# Tuning a nanobody against a GK1464-like protein

The target is a GK1464-like domain-containing protein from Bacillaceae, and the starting binder is a nanobody of 125 residues that finds no convincing position on it. None of these binders has been made or tested, so structures and binding effects alike are computed.

Target sequence: MEYLSRNEILNELQTSLPEYIEKFDLDSIGIFEEHGEGDRYYLGYTVSKDEKTYHIHLPYTKSEEGSLTPLGNEWTVETDEPNNEDRRGFDSLESVFEQI

Starting nanobody: EVQLVESGGGLVQPGGSLTLSCAASGFTISSYVMAWYRQAPGKKRELVAGINSEGFPAYMDSVKGRFTISRDNAKNSVYLQMNSLRAEDTAVYYCATFNVPGQSQFFSRDNVALWGQGTLVTVSS

The predicted pose of the binder on its target:
């Protein structure tokens, strides 16, 4: 299982949405998906809490056939606010939700 | 008038089954996330299951494997099939939607735009 389809990853991410919104008092949660430069691809969550929006994602490489290979297991957190730096190095999604 | 109306609640023995229905009127559910919540006496209203506009369901762990949410956009309705019922499932069940088009996000109960009146489910021997 070295690589996965996009749909397999999305299905896994979507199974936990209700649990996260209730456990961490989020205002909303949905899927984050973004193409990066070259073959980079990012999947995760877009989350709102306390009137702030966060994009929380893992990096992948995308093959020409559309298969995704994880580049790591560390989550990155971005915010839409100007002058905020990305936060990296979260080894679990729950650690992200505890800090936002 | 815009409303959600639940039906199908009742008294059932432990291990039994019920199907709840939620009919929407005054708007079309096809582009909305729909959800079922429940509220037991003395407790806050809690999420049970949700279903996005494309029909993808999600469940709280307490009901996974026992409950099935579905939608029928042609009938403008959402359903909750409840199997293997337990005493702790006793609650008033509410249908809900959120006033945000497009569909794949789930929102907190504080962001529910429309609640139904509720239907009582009692699981008791």
């Amino acid at each position: 299982m070295e690589y996965l389809s996009r749909n397999e990853i999305l299905n896994e991410l979507q199974t936990s949405l209700p649990e996260y919104i209730e456990k961490f008092d989020l205002d909303s949660i949905g899927i984050f998906e973004e193409h990066g430069e070259g073959d980079r691809y990012y999947l995760g969550y877009t989350v709102s809490k306390d009137e702030k929006t966060y994009h929380i994602h893992l990096p992948y490489t995308k093959s020409e056939e559309g298969s995704l290979t994880p580049l790591g297991n560390e989550w990155t957190v971005e915010t839409d606010e100007p002058n905020n730096e990305d936060r990296r190095g979260f080894d679990s999604l729950e650690s992200v939700f505890e800090q936002i | 008038e815009v409303q959600l109306v639940e039906s199908g609640g009742g008294l059932v023995q432990p291990g039994g089954s019920l199907t709840l229905s939620c009919a929407a009127s005054g708007f079309t559910i096809s582009s909305y996330v729909m959800a079922w919540y429940r509220q037991a006496p003395g407790k806050k209203r809690e999420l049970v299951a949700g279903i996005n506009s494309e029909g993808f369901p999600a469940y709280m762990d307490s009901v996974k494997g026992r409950f099935t949410i579905s939608r029928d956009n042609a009938k403008n309705s959402v359903y909750l099939q409840m199997n293997s019922l337990r005493a702790e499932d006793t609650a008033v069940y509410y249908c809900a939607t959120f006033n945000v088009p497009g569909q794949s996000q789930f929102f907190s109960r504080d962001n529910v735009a429309l609640w139904g009146q509720g239907t009582l489910v009692t699981v008791s021997s």

Residues are numbered sequentially along each chain, without an antibody numbering scheme. Each variant is built on the best design so far and compared with it.

## 1. Phenylalanines 106 and 107 to tyrosine

These neighbours sit in the nanobody's third binding loop, CDR3, and have no reliable contacts yet. The prediction places the double mutation above the starting design, and both tyrosines are carried forward.

Tyr106 rests against the target's Ser28. Tyr107 meets target Leu17 and forms a backbone-to-backbone hydrogen bond with Ile29, in a target strand. The added hydroxyls may suit a partly exposed surface, though neither mutation can be credited alone.

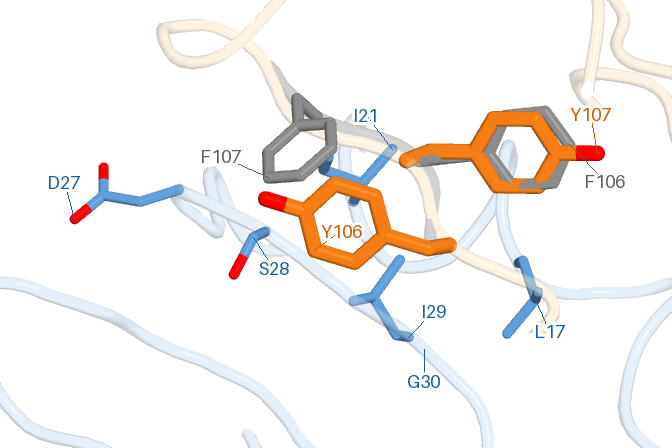
Phenylalanines 106 and 107 (gray) change to tyrosine (orange) beside target residues (blue) including Leu17, Ser28 and Ile29. Each close-up shows one of several predicted models, with close polar atoms joined by dashes; some don't hold up in repeat predictions, and the text doesn't count them.

## 2. Alanine 58 to glycine

In the second binding loop, CDR2, Ala58 lies against the target's helical residues Thr15 and Pro18. With glycine, the nanobody is predicted to bind more readily, and the mutation is kept.

Gly58 only grazes the target, but the backbones of binder Tyr59 and Asp61 gain hydrogen bonds to target Thr15 and Glu19, while binder Met60 reaches Pro18. Removing the methyl group probably lets this stretch settle closer, outweighing a lost salt bridge from binder Lys64 to Glu19.

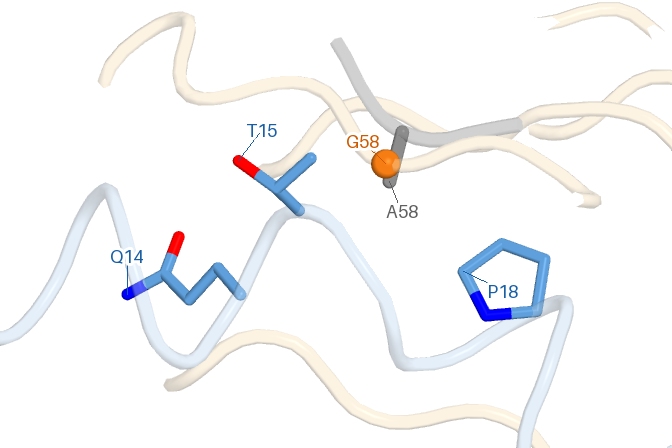
Alanine 58 to glycine, with target Gln14, Thr15 and Pro18.

## 3. Tyrosine 106 to glutamine

The ring resting on target Ser28 gives way to a flexible amide. The computed consequence is a loss in binding, so tyrosine stays.

Gln106 hydrogen bonds to Ser28 and touches target Gly30, but binder Tyr107 loses its packing against Ile29. The new bond apparently repays less than the ring provided.

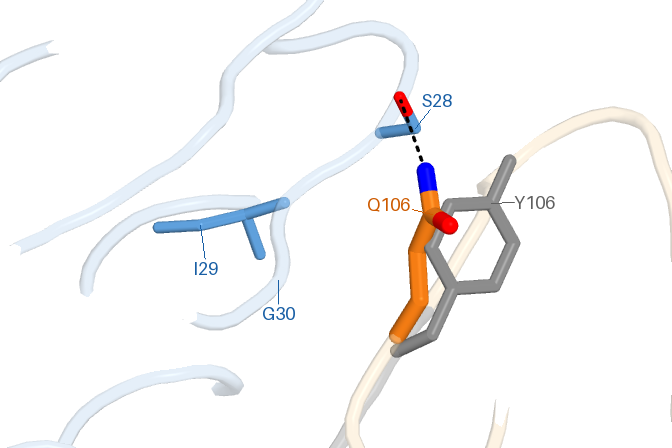
Tyrosine 106 to glutamine, with target Ser28, Ile29 and Gly30.

## 4. Serine 104 to methionine

Ser104, a small polar residue in CDR3, touches the target's Ile31. Methionine is predicted to enhance affinity greatly, and this variant becomes the best design so far.

Met104 spans target Leu10 and Ile31, and burying a flexible, nonpolar chain against both likely drives the gain. Elsewhere, binder Leu47 picks up target Ile21, and binder Gln105 gains a hydrogen bond to the backbone of target Gln14.

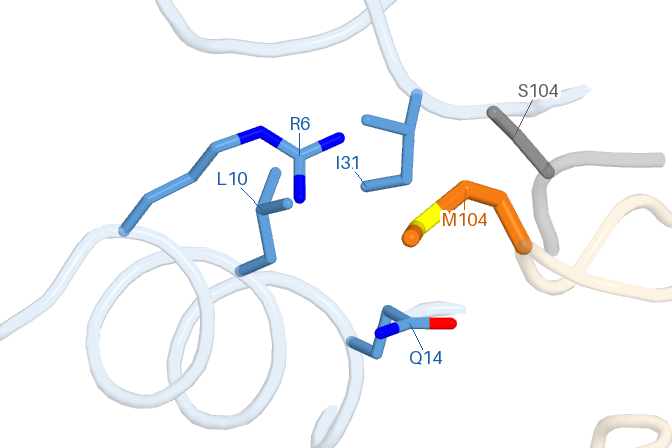
Serine 104 to methionine, with target Arg6, Leu10, Gln14 and Ile31.

## 5. Phenylalanine 56 to aspartate, tyrosine 106 to methionine

Phe56 in CDR2 covers the target's Asn11, Gln14 and Thr15, while Tyr106 leans on Ser28. According to the model, replacing both sharply lowers affinity, and the pair is dropped.

The nanobody no longer has a dependable pose. Losing two rings, and putting a charge where a nonpolar group lay, may remove too much support, but the effects cannot be separated.

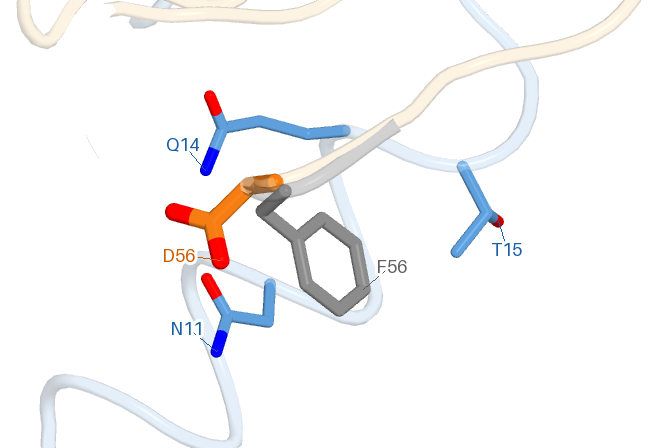
Phenylalanine 56 to aspartate, overlaid on the earlier design's pose, with target Asn11, Gln14 and Thr15.

## 6. Tyrosine 107 to tryptophan

Tyr107 nestles among target Leu17, Pro18 and Ile29, pairing its backbone with that of Ile29. With tryptophan, predicted affinity falls steeply, so tyrosine remains.

No trustworthy placement emerges for this variant. The double ring may be too bulky to fit while the backbones stay paired.

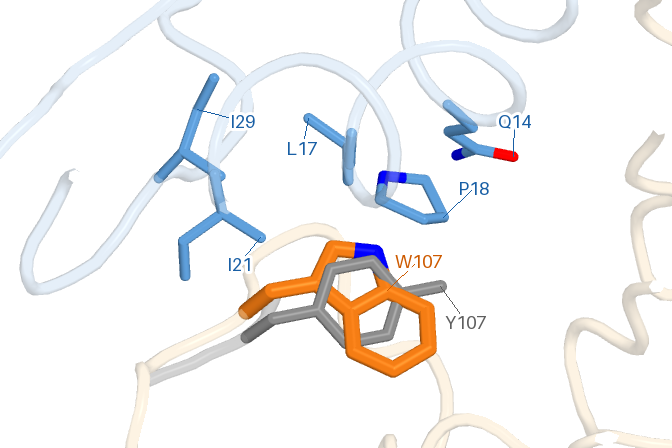
Tyrosine 107 to tryptophan, with target Leu17, Pro18, Ile21 and Ile29.

## 7. Glutamine 105 to tyrosine

Gln105 in CDR3 lies against the target's Gln14, each side chain hydrogen bonding to the other's backbone. The tyrosine variant ranks far below the best design so far in predicted binding and is set aside.

Tyr105 touches target Gln14 and Ile31 and makes a backbone bond with Ile31. That seems a poor trade for the reciprocal bonds, especially as binder Met104 also leaves target Leu10.

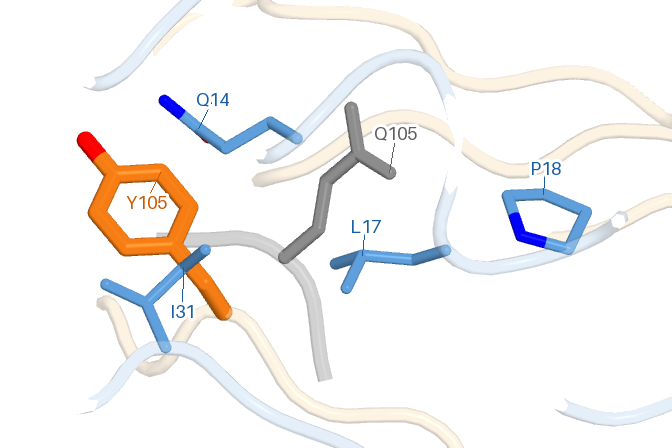
Glutamine 105 to tyrosine, with target Gln14, Leu17, Pro18 and Ile31.

## 8. Glutamine 105 to threonine

A short, branched alcohol replaces the glutamine paired with target Gln14. The nanobody is expected to bind less readily, and glutamine is retained.

Thr105 makes its own hydrogen bond to Gln14, touches target Leu17 and Ile31, and bonds to Ile31's backbone. Although other contacts appear, binder Met104 loses Leu10 and Ile31, and binder Tyr107 loses Pro18. The loop probably rearranges at the expense of its nonpolar anchors.

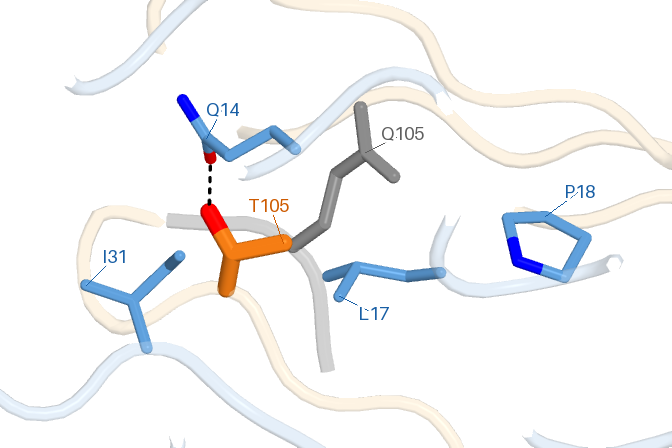
Glutamine 105 to threonine, with target Gln14, Leu17, Pro18 and Ile31.

## 9. Glutamine 105 to asparagine

Asparagine keeps the amide that Gln105 offers to target Gln14, on a chain one carbon shorter. The modelled result is a large loss of binding, and the mutation is discarded.

Asn105 touches target Gln14 and Ile31 without hydrogen bonding, while binder Met104 and Tyr107 lose the same contacts as with threonine. Reach appears to matter as well as chemistry.

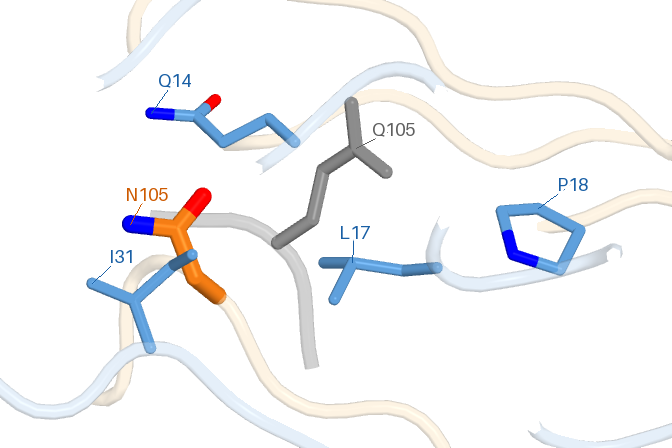
Glutamine 105 to asparagine, with target Gln14, Leu17, Pro18 and Ile31.

## 10. Glutamine 105 to histidine

Here a polar ring replaces the amide bonded to target Gln14. The prediction marks this as strongly reducing affinity, so it is not adopted.

His105 sits against target Gln14 and Leu17 without the reciprocal bonds. Binder Met60 gains contact with target Glu22, while binder Arg109 loses its packing on Asp27. Histidine can donate a hydrogen bond, but its rigid ring presumably cannot aim one as glutamine does.

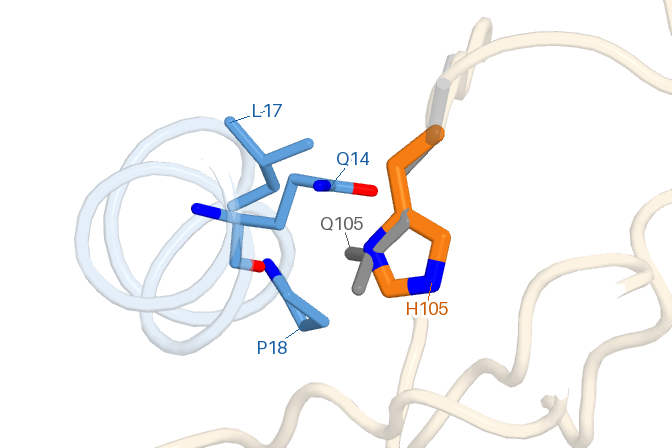
Glutamine 105 to histidine, with target Gln14, Leu17 and Pro18.

## 11. Phenylalanine 56 to glutamine, tyrosine 106 to threonine

Smaller polar residues replace the rings lying on the target's helix (Asn11, Gln14, Thr15) and strand (Ser28). The model suggests much lower affinity, and neither mutation is kept.

Gln56 hydrogen bonds to Asn11 but covers less of the helix, and Thr106 merely brushes target Ile29 and Gly30. Binder Met104 and Leu47 also lose nonpolar contacts. Reduced packing is the likely cost, though either mutation could be responsible.

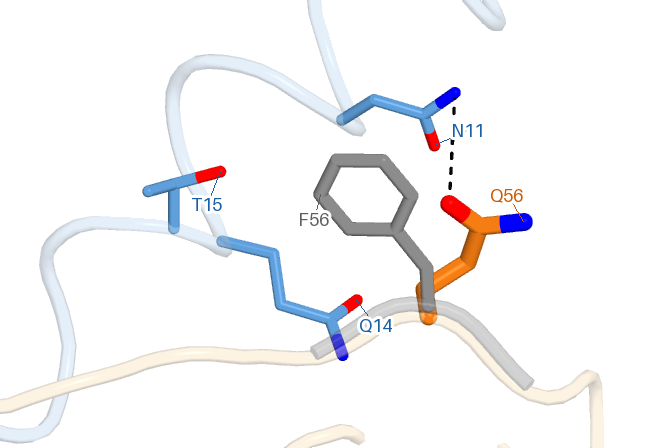
Phenylalanine 56 to glutamine, with target Asn11, Gln14 and Thr15.

## 12. Phenylalanine 56 to isoleucine

The ring over target Asn11, Gln14 and Thr15 becomes a branched hydrocarbon. Predicted affinity hardly moves, and the best design so far keeps phenylalanine.

Ile56 still covers Asn11 and Gln14, although binder Leu47 loses target Ile21 and binder Ser108 loses its bond to target Asp27. Nonpolar bulk seems sufficient here, even without a ring.

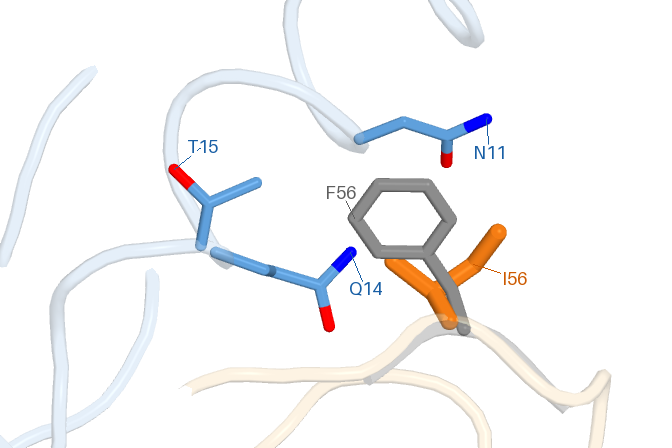
Phenylalanine 56 to isoleucine, with target Asn11, Gln14 and Thr15.

## 13. Asparagine 52 to serine, glycine 58 to asparagine

In CDR2, Asn52 hydrogen bonds to target Gln14, and Gly58 skims Gln14, Thr15 and Pro18. The calculation puts this variant far below the best design so far, which stands.

Ser52 scarcely reaches Gln14, while Asn58 bonds to its backbone and touches Pro18. Farther away, binder Lys44 loses its salt bridge with target Asp25. The missing bond at 52, renewed crowding at 58, or both could explain the drop.

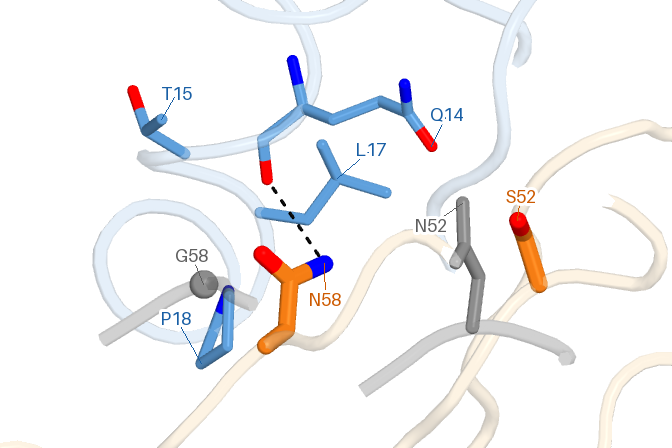
Asparagine 52 to serine and glycine 58 to asparagine, with target Gln14, Thr15 and Pro18.

## 14. Phenylalanine 56 and proline 57 to tyrosine

Phe56 covers target Asn11, Gln14 and Thr15, while its neighbour Pro57 makes only glancing contact. With two tyrosines, the nanobody is predicted to bind far less readily, and both are rejected.

Tyr56 holds only Gln14, and Tyr57 adds little. Binder Asn52, Met60 and Asp61 lose contacts, while new bonds form with target Glu19 and Ile31. Losing proline's stiffness may reshape CDR2, though the hydroxyl at 56 could also contribute.

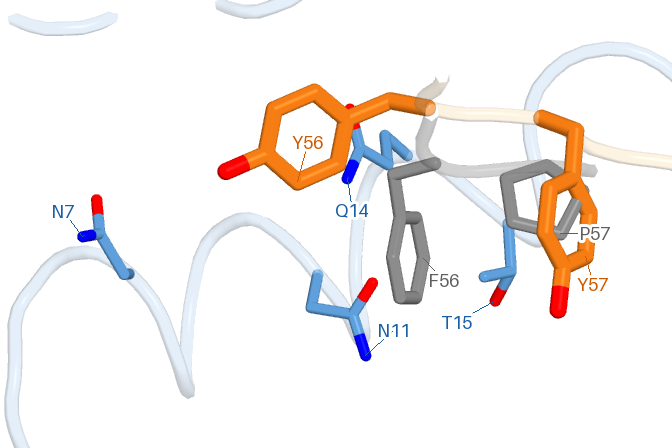
Phenylalanine 56 and proline 57 to tyrosine, with target Asn7, Asn11, Gln14 and Thr15.

## 15. Glutamine 105 to glutamate

Glutamate matches the shape of the glutamine bonded to target Gln14 but carries a negative charge. The computed effect on binding is a large loss, so Gln105 stays.

Glu105 still touches Gln14, but the hydrogen bonds vanish while contacts elsewhere hold. A carboxylate cannot donate a hydrogen to a backbone carbonyl, which points to glutamine's amide nitrogen as the important feature.

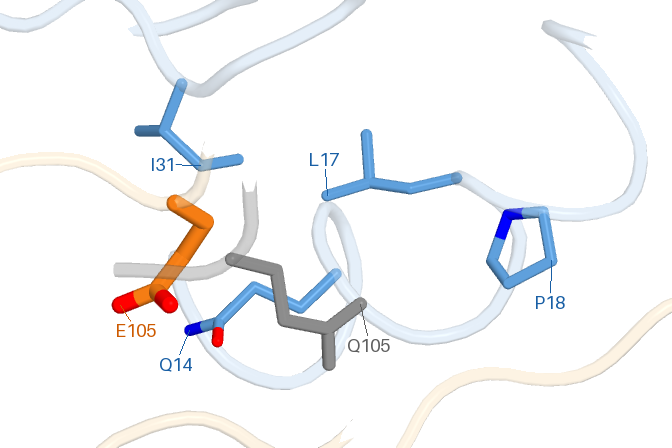
Glutamine 105 to glutamate, with target Gln14, Leu17, Pro18 and Ile31.

## 16. Methionine 104 to phenylalanine, serine 108 to histidine

In CDR3, Met104 bridges target Leu10 and Ile31, and Ser108 hydrogen bonds to the backbone of target Asp27. The pair is predicted to weaken affinity severely and is left behind.

Phe104 keeps both partners, but His108 rests on target Ser28 without the Asp27 bond, and binder Leu47 loses target Ile21. Those same losses are tolerated in variant 12, so the contacts alone do not explain this result.

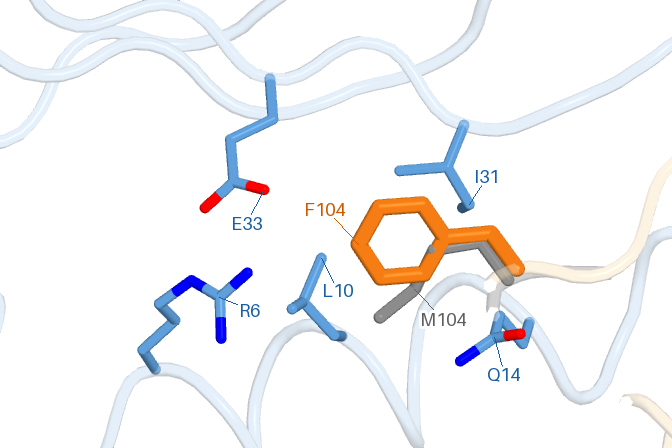
Methionine 104 to phenylalanine, with target Arg6, Leu10, Gln14 and Ile31.

## 17. Tyrosine 59 to tryptophan

Tyr59 in CDR2 meets target Thr15 through a backbone-to-backbone hydrogen bond. With tryptophan, modelled affinity drops a long way, and tyrosine is retained.

That bond survives, but binder Lys64 and Gln105 lose hydrogen bonds to target Ser16 and Gln14, and binder Met104 leaves Leu10. Despite some new packing elsewhere, the larger ring may tilt the nanobody off its best contacts.

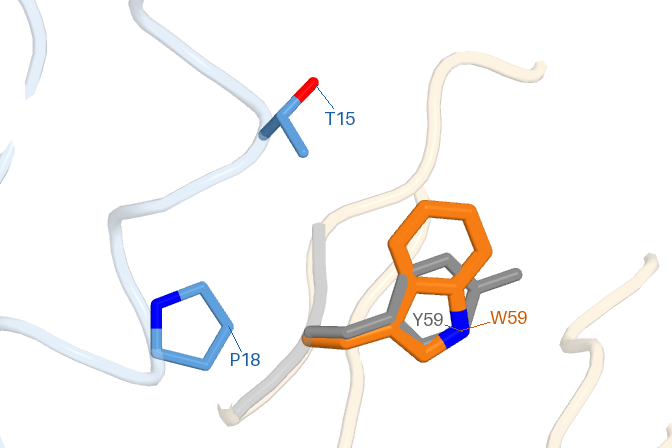
Tyrosine 59 to tryptophan, with target Thr15 and Pro18.

## What this target wants from a binder

The best design overall is variant 4, which carries Gly58, Met104, Tyr106 and Tyr107. It has a confidently modelled interface and is predicted to bind far better than the start.

Final nanobody: EVQLVESGGGLVQPGGSLTLSCAASGFTISSYVMAWYRQAPGKKRELVAGINSEGFPGYMDSVKGRFTISRDNAKNSVYLQMNSLRAEDTAVYYCATFNVPGQMQYYSRDNVALWGQGTLVTVSS

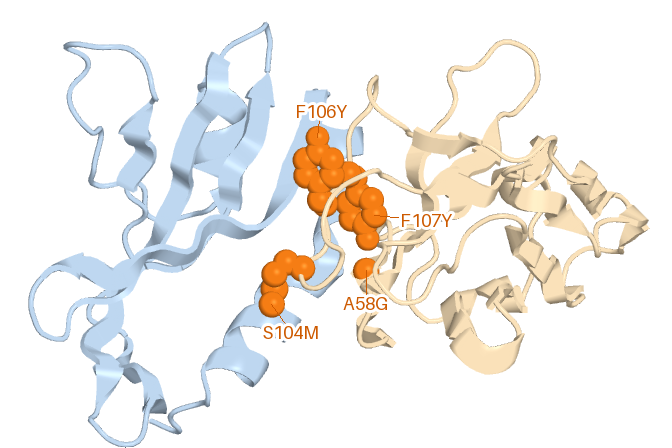
The final complex, with the target pale blue, the nanobody pale orange and the mutated side chains as orange spheres.

The predictions favor a CDR3 that spans the target's helical surface and neighbouring strand. Methionine at 104 covers target Leu10 and Ile31, tyrosine at 106 rests on Ser28, and tyrosine at 107 fits against Leu17 and Pro18 while pairing backbones with Ile29. Position 105 calls for glutamine, whose length and donor group suit target Gln14 better than any replacement tried.

In CDR2, they favor nonpolar bulk at 56, either phenylalanine or isoleucine, and glycine at 58. Around this core, binder Asn52 bonds to target Gln14, framework Leu47 covers target Pro18 and Ile21, and binder Lys44 and Arg109 bring positive charge to the acidic patch of Glu22 and Asp25.

The predictions argue against tryptophan at 59 or 107, and against trading established packing for an isolated hydrogen bond. They also disfavor mutations that pull Met104 off target Leu10 or break the pairing of Gln105 with target Gln14, even when new contacts appear in exchange.